Substitutions in a minibinder against a Nocardia RimI-like enzyme

The target is the ribosomal protein S18 acetylase RimI-like enzyme from Nocardia.

Target sequence: MITVRPRTLEDLPACVAALRQVHAVDGYPVVWPQDPARWLTPAKLVDARVAEVGGVVVGQVGIGASALPRPVRDAVPETALMSVIRLFVTPADRGCGVGRRLLDAAVEMVEQRGCRAVLDVESRAVAAISLYERAGWKRMHSTRAQWSRSDGQAALLHYYLGP

Starting binder: MRFFDELNSRSDFTPEEAEDFLDELFAEINAEAGGDIKKASKLFQEAADYVIKEFKEKGIPFYRRQ

Predicted structure:
Amino acid sequence: MITVRPRTLEDLPACVAALRQVHAVDGYPVVWPQDPARWLTPAKLVDARVAEVGGVVVGQVGIGASALPRPVRDAVPETALMSVIRLFVTPADRGCGVGRRLLDAAVEMVEQRGCRAVLDVESRAVAAISLYERAGWKRMHSTRAQWSRSDGQAALLHYYLGP
Amino acid sequence: MRFFDELNSRSDFTPEEAEDFLDELFAEINAEAGGDIKKASKLFQEAADYVIKEFKEKGIPFYRRQ
């Protein structure tokens, strides 16, 4: 059984441990942060949830403010946007619906605040893109990132608007 | 404001420093907005556009933290 609940301060060590596994497998975040607990609690964070399986934290999601390209902001000019951020699931617990539960919880948190959900994703994150599209998210903009991958090429980012 | 002075006086940021700079900028704007997240977010977009343009002109990459 997957349980999704509010994240507490006491969850941060488990969330950092999960993030380390994700970083080792996927390279997310791109650079391992000097203070990972702080990275999971940025000033822009508005709210967060964790997912548990068998009483163990296996993933998390946050919502908050982020800088958005003008085409993204202009696409929904009468609606405030709020970003889904810090979404990850431990590699061992993927493929059993945890990511979808977290994503749906993020949409609920955003909608409860009168906002529309948005996220960005690198084009190479095929599994994440599949998750978003199956959940009814719509690609609305793509642009080259202002940062480069290790091969010197700027990442291609896709922006998705929530259902 | 002190953020624009710092930005103008530095020619180097690591990617982590650049992301932290934007997050600290958001914190300041949100405090000035009295914690009104929608107002703070709108003001932040305008300030962030300027900062990101300056990062690009200085050749400073930064990572999106999602």
């Amino acid at each position: 059984m997957i349980t999704v609940r509010p994240r507490t301060l006491e969850d941060l060590p488990a969330c950092v441990a999960a993030l380390r596994q994700v970083h080792a497998v996927d390279g997310y975040p791109v650079v391992w942060p000097q203070d990972p607990a702080r990275w999971l609690t940025p000033a822009k964070l508005v709210d967060a949830r964790v997912a548990e399986v068998g009483g163990v934290v296996v993933g998390q999601v946050g919502i908050g403010a982020s800088a958005l390209p003008r085409p993204v902001r202009d696409a929904v000019p009468e609606t405030a946007l709020m970003s889904v951020i810090r979404l990850f699931v431990t590699p061992a617990d993927r493929g059993c619906g945890v990511g979808r539960r977290l994503l749906d919880a993020a949409v609920e948190m955003v909608e409860q605040r009168g906002c529309r959900a948005v996220l960005d994703v690198e084009s190479r994150a095929v599994a994440a893109i599949s998750l978003y599209e199956r959940a009814g998210w719509k690609r609305m903009h793509s642009t080259r990132a202002q940062w480069s991958r290790s091969d010197g090429q700027a990442a291609l980012l896709h922006y998705y608007l929530g259902p | 404001m002190r953020f624009f002075d710092e930005l103008n006086s530095r020619s180097d940021f690591t990617p982590e420093e650049a992301e932290d700079f934007l997050d600290e900028l958001f914190a300041e704007i949100n405090a000035e907005a009295g914690g009104d997240i929608k107002k703070a977010s709108k003001l932040f977009q305008e300030a962030a556009d300027y900062v990101i343009k300056e990062f690009k002109e200085k050749g400073i990459p930064f990572y999106r933290r999602q």

All structures and binding changes here are computed, and none is confirmed by measurement.

Problem: Assuming the p.Ile52Phe/p.Tyr63Ile variant were built, would it beat the starting binder?

Solution: Probably not; it is predicted to fall short. In the binder's third helix, Phe52 keeps contact with target Gln146 and adds Ala67. In the binder's terminal loop, Tyr63 lies against target Val30, Val31 and Trp147, whereas Ile63 only grazes Trp147. Uncovering that hydrophobic patch may be the cost.

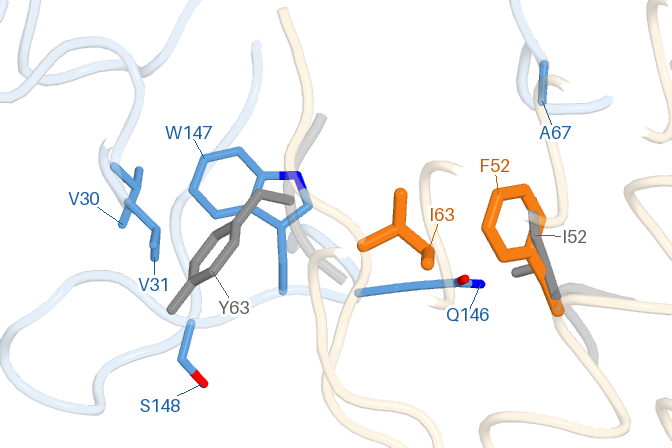
p.Ile52Phe/p.Tyr63Ile, with old side chains gray, new ones orange and target residues, including Val30, Val31, Gln146 and Trp147, blue. The close-ups each come from a single predicted structure, whose polar contacts are dashed; a bond that most other predictions lack is treated as absent in the text.

Problem: Keep, cut or indifferent on p.Ser41Val/p.Phe62Asn?

Solution: Cut; predicted binding worsens sharply. Originally, Ser41 in the third helix brushes target Ala65 and Leu81, and loop residue Phe62 rests on target Gln146. The variant has no reliable placement on the target, so contacts cannot explain the loss.

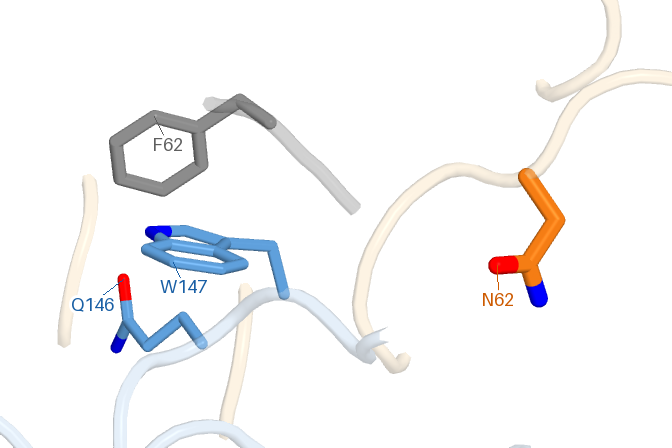
p.Phe62Asn, overlaid on the earlier pose, near target Gln146 and Trp147.

Problem: After p.Lys38Arg/p.Arg65Tyr, how well does the binder bind?

Solution: Less well, by prediction. Lys38, in the third helix, meets target Ala80, Gly114 and Cys115 and hydrogen-bonds to the Arg113 backbone; Arg38 retains only Ala80. In the loop, Tyr65 keeps target Trp39 and adds Pro29 and Val30, but loses a backbone hydrogen bond with target Arg86. Lost hydrogen bonds may outweigh removing a positive charge beside Arg86.

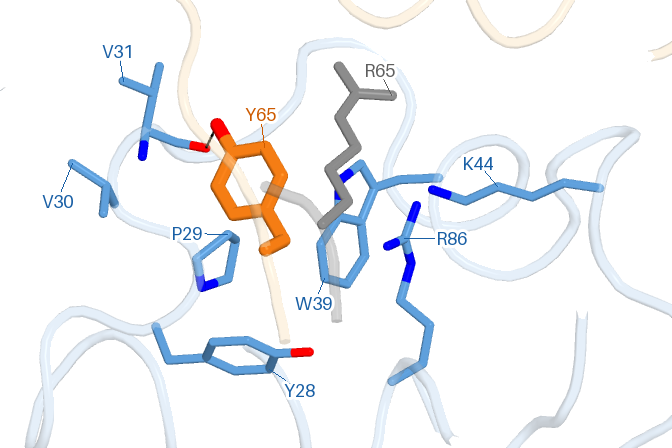
p.Arg65Tyr near target Pro29, Val30, Trp39 and Arg86.

Problem: Does p.Asp23Trp/p.Phe62Leu enhance binding?

Solution: No, it greatly reduces predicted binding, and no trustworthy complex emerges. Asp23, in the second helix, sits against target Pro42 and Ala43 and hydrogen-bonds to the backbone of Ala43 and Lys44. Bulky tryptophan cannot mimic that carboxylate, although losing the Phe62 ring beside target Gln146 could also matter.

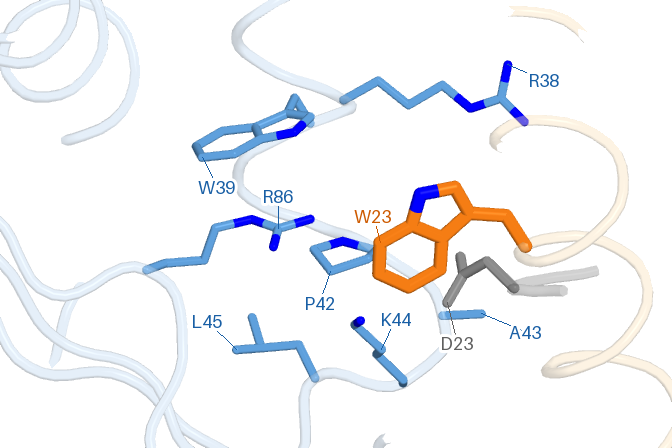
p.Asp23Trp, overlaid on the earlier pose, near target Pro42, Ala43 and Lys44.

Problem: Say we engineer p.Lys38Arg/p.Phe62Tyr into the binder. Gain, loss or no real change?

Solution: No real change is predicted, and the starting binder remains the current lead. Arg38 keeps target Ala80 and this time hydrogen-bonds to the Gly114 backbone, while Tyr62 skims target Gln146 and Trp147. Arginine thus seems tolerable, which casts suspicion on Tyr65 in the earlier pairing.

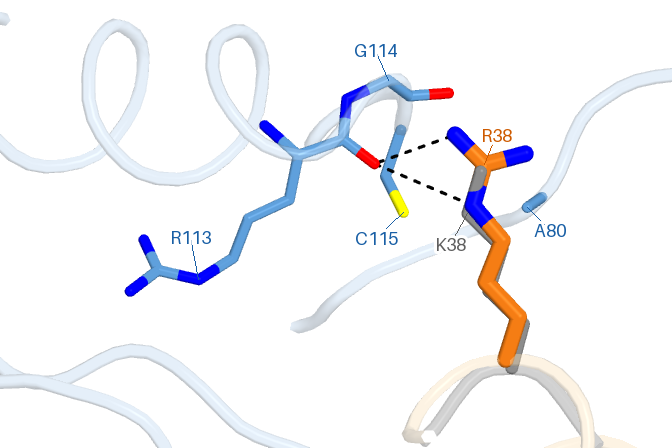
p.Lys38Arg near target Ala80, Arg113, Gly114 and Cys115.

Problem: If built, would p.Phe44Ser/p.Pro61Ala outdo the current lead?

Solution: Probably not; it is predicted to fall far short. Phe44, in the third helix, covers target Ser66 and Ala67, but little Ser44 reaches only Ala67. In the loop, Ala61 loses proline's faint touch on target Trp147. The binder shifts, and its Phe26 leaves target Ala43, Lys44 and Ala65. The ring or the rigid proline may help hold the pose.

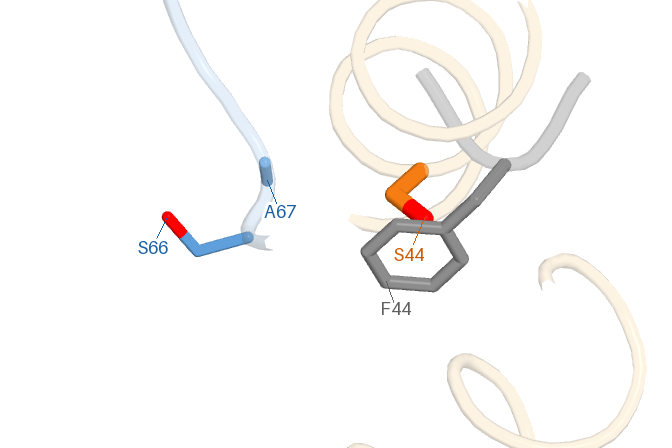
p.Phe44Ser near target Ser66 and Ala67.

Problem: What is the call on p.Lys38Leu/p.Gln45Tyr: keep, cut or indifferent?

Solution: Cut; modelled binding worsens. Leu38 cannot hydrogen-bond through its side chain and retains only target Ala80. Gln45, in the third helix, hydrogen-bonds to target Arg73 and the backbone of Ser66 and Leu68, whereas Tyr45 merely leans on Leu68 and Arg73. Binder Asp49 also loses its salt bridge to target Arg70. These polar losses probably add up.

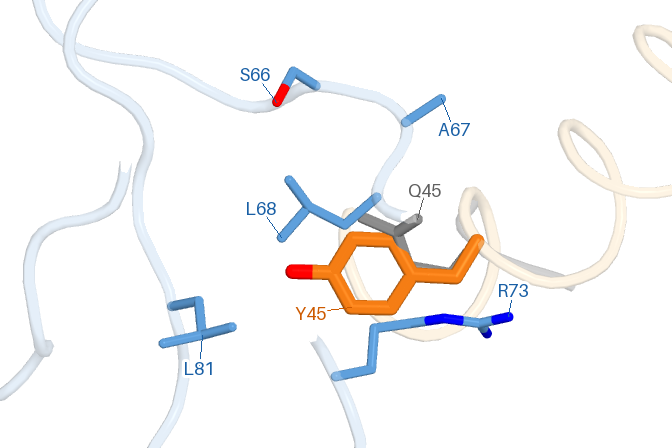
p.Gln45Tyr near target Ser66, Leu68 and Arg73.

Problem: How well does the binder bind after p.Ser41Leu/p.Gln45Asn?

Solution: Better than before, by prediction, so this design becomes the current lead. Leu41 nestles against target Ala65 and Met82, where serine offered little hydrophobic surface. The shorter Asn45 loses the hydrogen bond to target Arg73 but preserves those to the Ser66 and Leu68 backbone. Binder Phe44 also gains target Ala65. Fuller packing is a plausible cause, though neither substitution is tested alone.

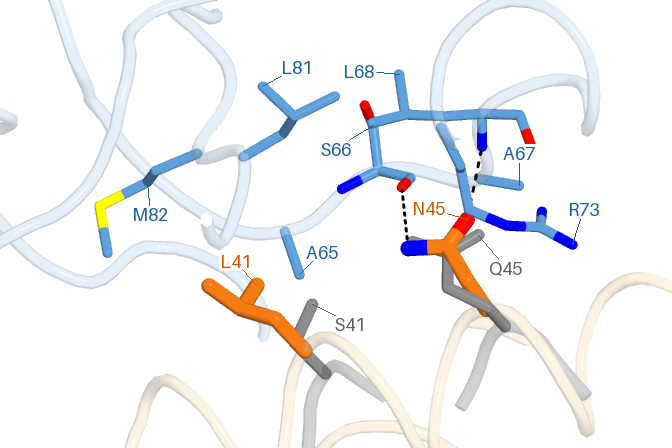
p.Ser41Leu/p.Gln45Asn near target Ala65, Ser66, Leu68, Arg73 and Met82.

Problem: Does the p.Phe26Tyr/p.Gln66Gly variant enhance binding?

Solution: No, predicted binding is essentially unaltered. In the second helix, Tyr26 covers target Ala43, Lys44 and Ala65 just as phenylalanine does. At the binder's end, Gly66 gives up target Tyr28 and Asp120 but keeps the backbone hydrogen bond with Arg86, suggesting that glutamine's side chain contributes little.

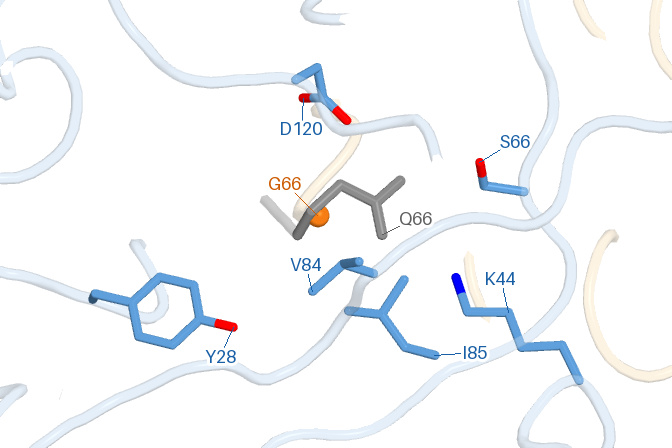
p.Gln66Gly near target Tyr28, Ile85 and Asp120.

Problem: Suppose we introduce p.Phe26His/p.Gln66Phe. Gain, loss or no real change?

Solution: A large predicted loss. His26 retains the same target neighbours, but Phe66 loses the hydrogen bonds to target Tyr28 and Arg86 and only brushes Lys44 and Ser66. Binder Asp23, Leu41 and Phe44 also shed contacts. Since glycine is tolerated, a ring may be too bulky for this polar site, though the more polar His26 could share responsibility.

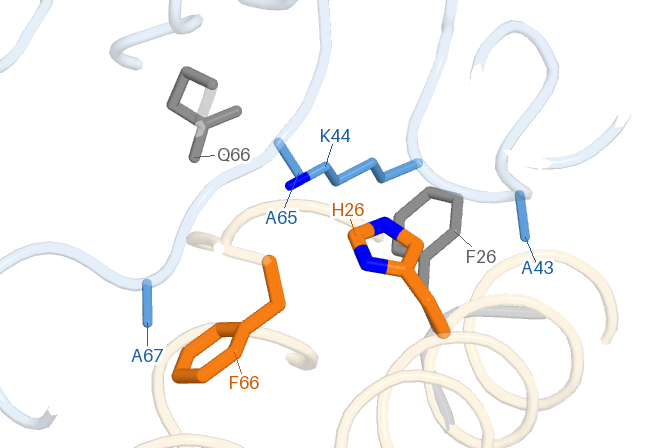
p.Phe26His/p.Gln66Phe, with the old binder overlaid on the new pose, near target Ala43, Lys44, Ala65 and Ala67.

Problem: Assuming p.Arg64Gln/p.Gln66Asn were built, would it beat the current lead?

Solution: Most likely, yes; it is predicted to bind better and becomes the current lead. Loop residue Arg64 by now scarcely reaches target Trp147, whereas Gln64 settles on target Ser66 and Ala67 and hydrogen-bonds to the Ala67 backbone. Asn66 keeps the bonds to target Tyr28 and Arg86, adds hydrogen bonds to Lys44 and Asp120, and contacts Ile85. Binder Arg65 gains target Pro29 and a bond to the Val31 backbone. Together, the amides seem to seat the loop more snugly.

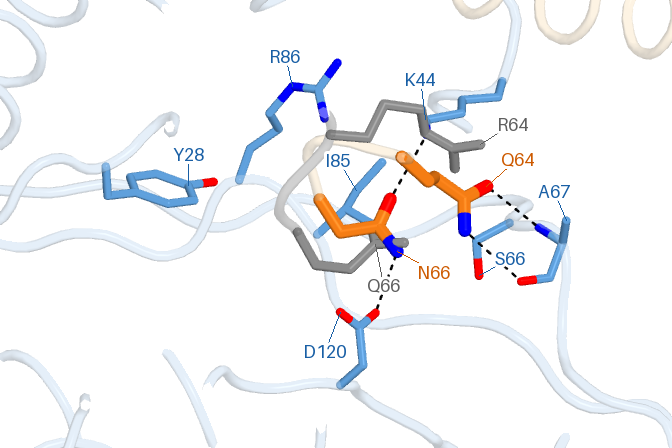
p.Arg64Gln/p.Gln66Asn near target Tyr28, Lys44, Ala67, Arg86 and Asp120.

Problem: Keep, cut or indifferent on p.Lys42Arg/p.Arg65Gln?

Solution: Indifferent; predicted binding is flat. Position 42, in the third helix, makes no lasting target contact either way. Gln65 loses target Pro33 and Trp39, but keeps Pro29, Val30 and the Arg86 bond, and hydrogen-bonds to the backbone of Val30 instead of Val31. A positive charge appears unnecessary here.

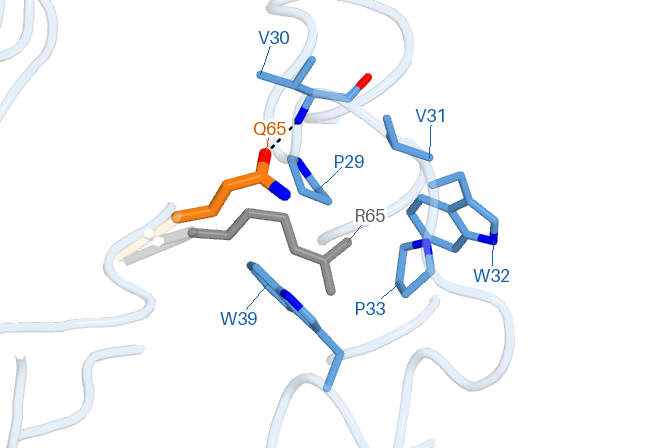
p.Arg65Gln near target Pro29, Val30, Val31, Pro33 and Trp39.

Problem: After p.Lys42Arg/p.Phe44Tyr, how well does the binder bind?

Solution: About as well as before, by prediction. Arg42 again stays clear of the target, and Tyr44 lies on target Ala65 and Ser66 as phenylalanine does. Binder Asn45 loses its bond to target Ser66 without evident cost. Either ring seems to serve at position 44.

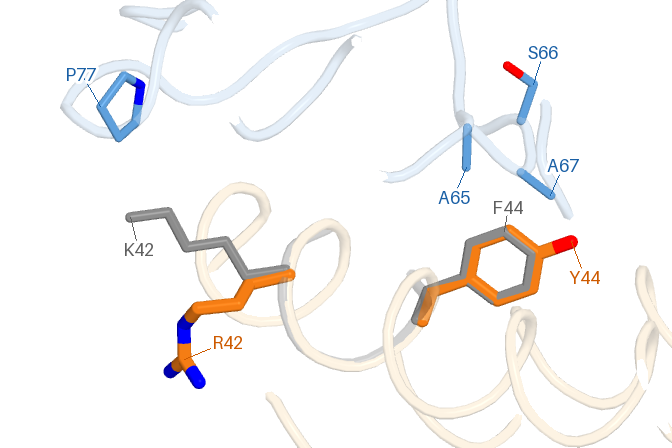
p.Lys42Arg/p.Phe44Tyr near target Ala65, Ser66, Ala67 and Pro77.

Problem: Does p.Leu41Val/p.Ile52Val enhance binding?

Solution: No, it reduces modelled binding. Leu41 presses on target Ala65 and Met82, which the shorter Val41 hardly reaches, and binder Lys38 loses target Cys115 and its bond to Gly114. Position 52 makes only faint contact either way, so leucine's lost reach is the likelier cause.

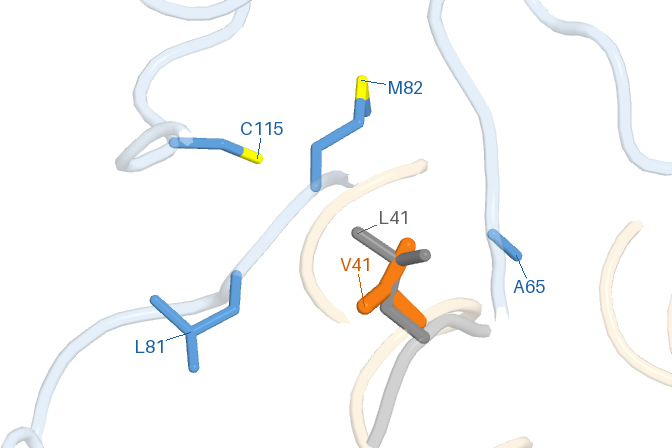
p.Leu41Val near target Ala65, Leu81 and Met82.

Problem: Say we engineer in p.Ile52Leu/p.Arg65Gln. Gain, loss or no real change?

Solution: No real change is expected. Leu52 skims target Ala67 and Gln146 just as isoleucine does. Gln65 again trades arginine's bond to the target Val31 backbone for one to Val30, apparently an even exchange.

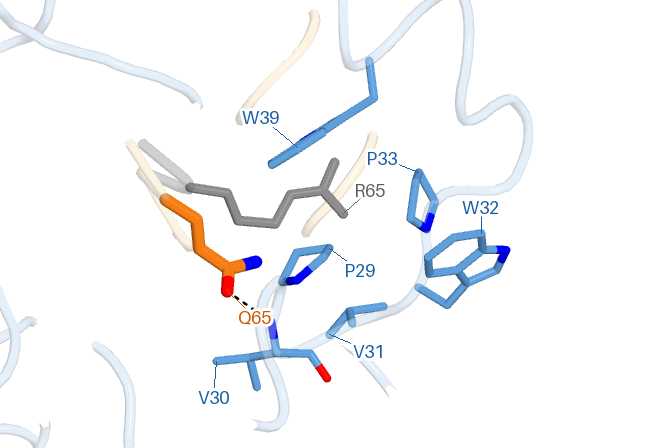
p.Arg65Gln near target Pro29, Val30, Val31 and Trp39.

Problem: If built, would p.Asn8Lys/p.Glu24Arg outdo the current lead?

Solution: Probably not; they are predicted to be even. These positions, in the first and second helices, have no persistent target contact before or after, which probably explains why the added positive charge goes unnoticed.

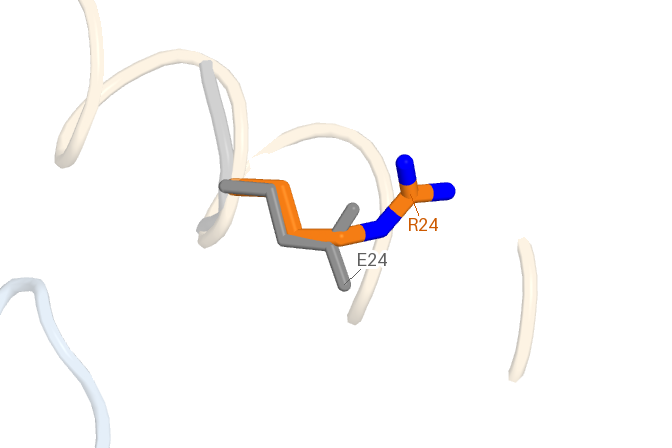
p.Glu24Arg, with no target residue close enough to show.

Problem: What is the call on p.Ile52Leu/p.Tyr63Leu: keep, cut or indifferent?

Solution: Indifferent; computed binding holds level. Leu52 remains marginal, grazing target Ala67. Leu63 covers target Val30, Val31 and Trp147 like tyrosine, which Ile63 fails to do. Hydrophobic shape and reach therefore seem to matter more than an aromatic ring.

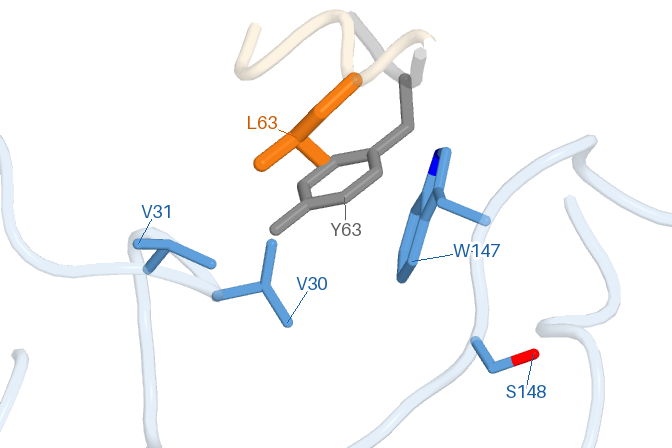
p.Tyr63Leu near target Val30, Val31 and Trp147.

Problem: How well does the binder bind after p.Ala27Trp/p.Lys38Leu?

Solution: Much less well, by prediction. In the second helix, Trp27 only brushes target Ala43, as alanine does. Leu38 keeps target Ala80 but loses Cys115 and the Gly114 backbone bond, and binder Glu16 and Asn45 each lose a hydrogen bond too. Both Leu38 designs do worse, suggesting a need for a hydrogen-bond donor, though tryptophan's bulk may contribute.

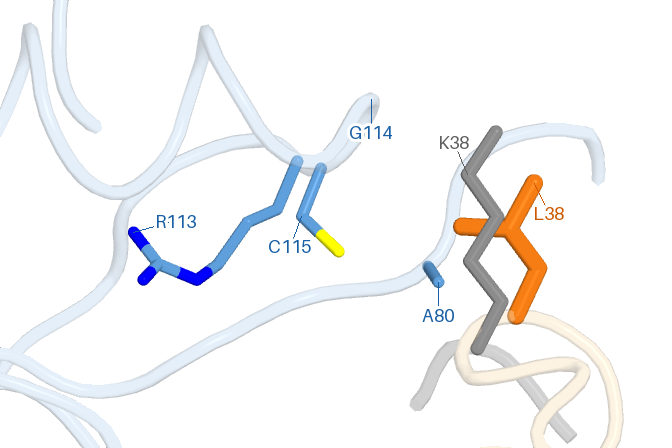
p.Lys38Leu near target Ala80, Gly114 and Cys115.

Problem: Does the p.Glu19Val/p.Ile60Met variant enhance binding?

Solution: No, it reduces predicted binding. Val19, in the second helix, loses glutamate's light touch on target Trp39, and loop position 60 has no stable contact either way. That explains little, so the effect may be indirect: binder Glu16 loses its bond to the target Gln34 backbone, and binder Asp20 its salt bridge to target Arg38.

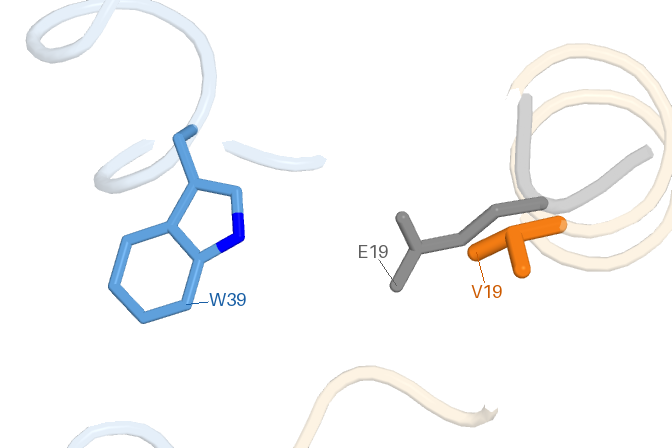
p.Glu19Val near target Trp39.

The best design overall carries p.Ser41Leu/p.Gln45Asn/p.Arg64Gln/p.Gln66Asn. It has a confidently modelled interface and is predicted to bind far better than the starting binder.

Final binder: MRFFDELNSRSDFTPEEAEDFLDELFAEINAEAGGDIKKALKLFNEAADYVIKEFKEKGIPFYQRN

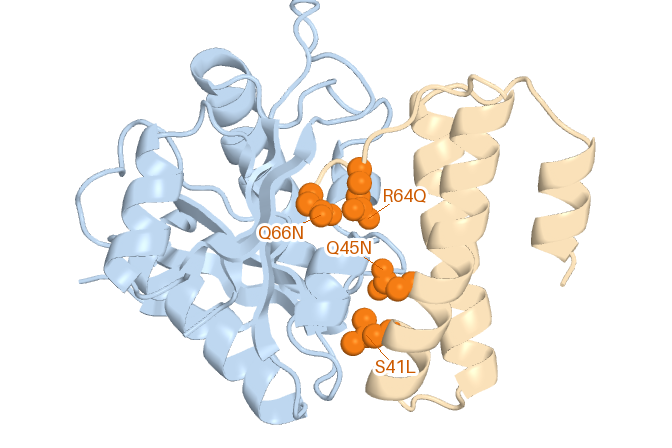
The final complex, with the target pale blue, the binder pale orange and substituted side chains as orange spheres.

The predictions favor a binder that combines hydrophobic cover with hydrogen bonds to the target's backbone. Cover comes from binder Ile37 and Leu41 around target Met82, phenylalanine or tyrosine at binder positions 26 and 44 around target Ala65, and tyrosine or leucine at position 63 over target Val30, Val31 and Trp147.

For polar contacts, they favor a long donor at binder position 38, an amide at 45, and Gln64 with Asn66, flanking arginine or glutamine at 65. The binder's acidic residues are worth keeping: Glu16 and Asp23 engage the target's backbone, Asp20 pairs with target Arg38, and Asp49 with target Arg70 and Arg73.

The predictions disfavor designs with bulky rings at binder positions 23, 27, 45, 65 or 66, leucine at 38, valine at 19 or 41, serine at 44, isoleucine at 63, or no ring at 62. Each warning comes from paired substitutions, so a partner may share the responsibility.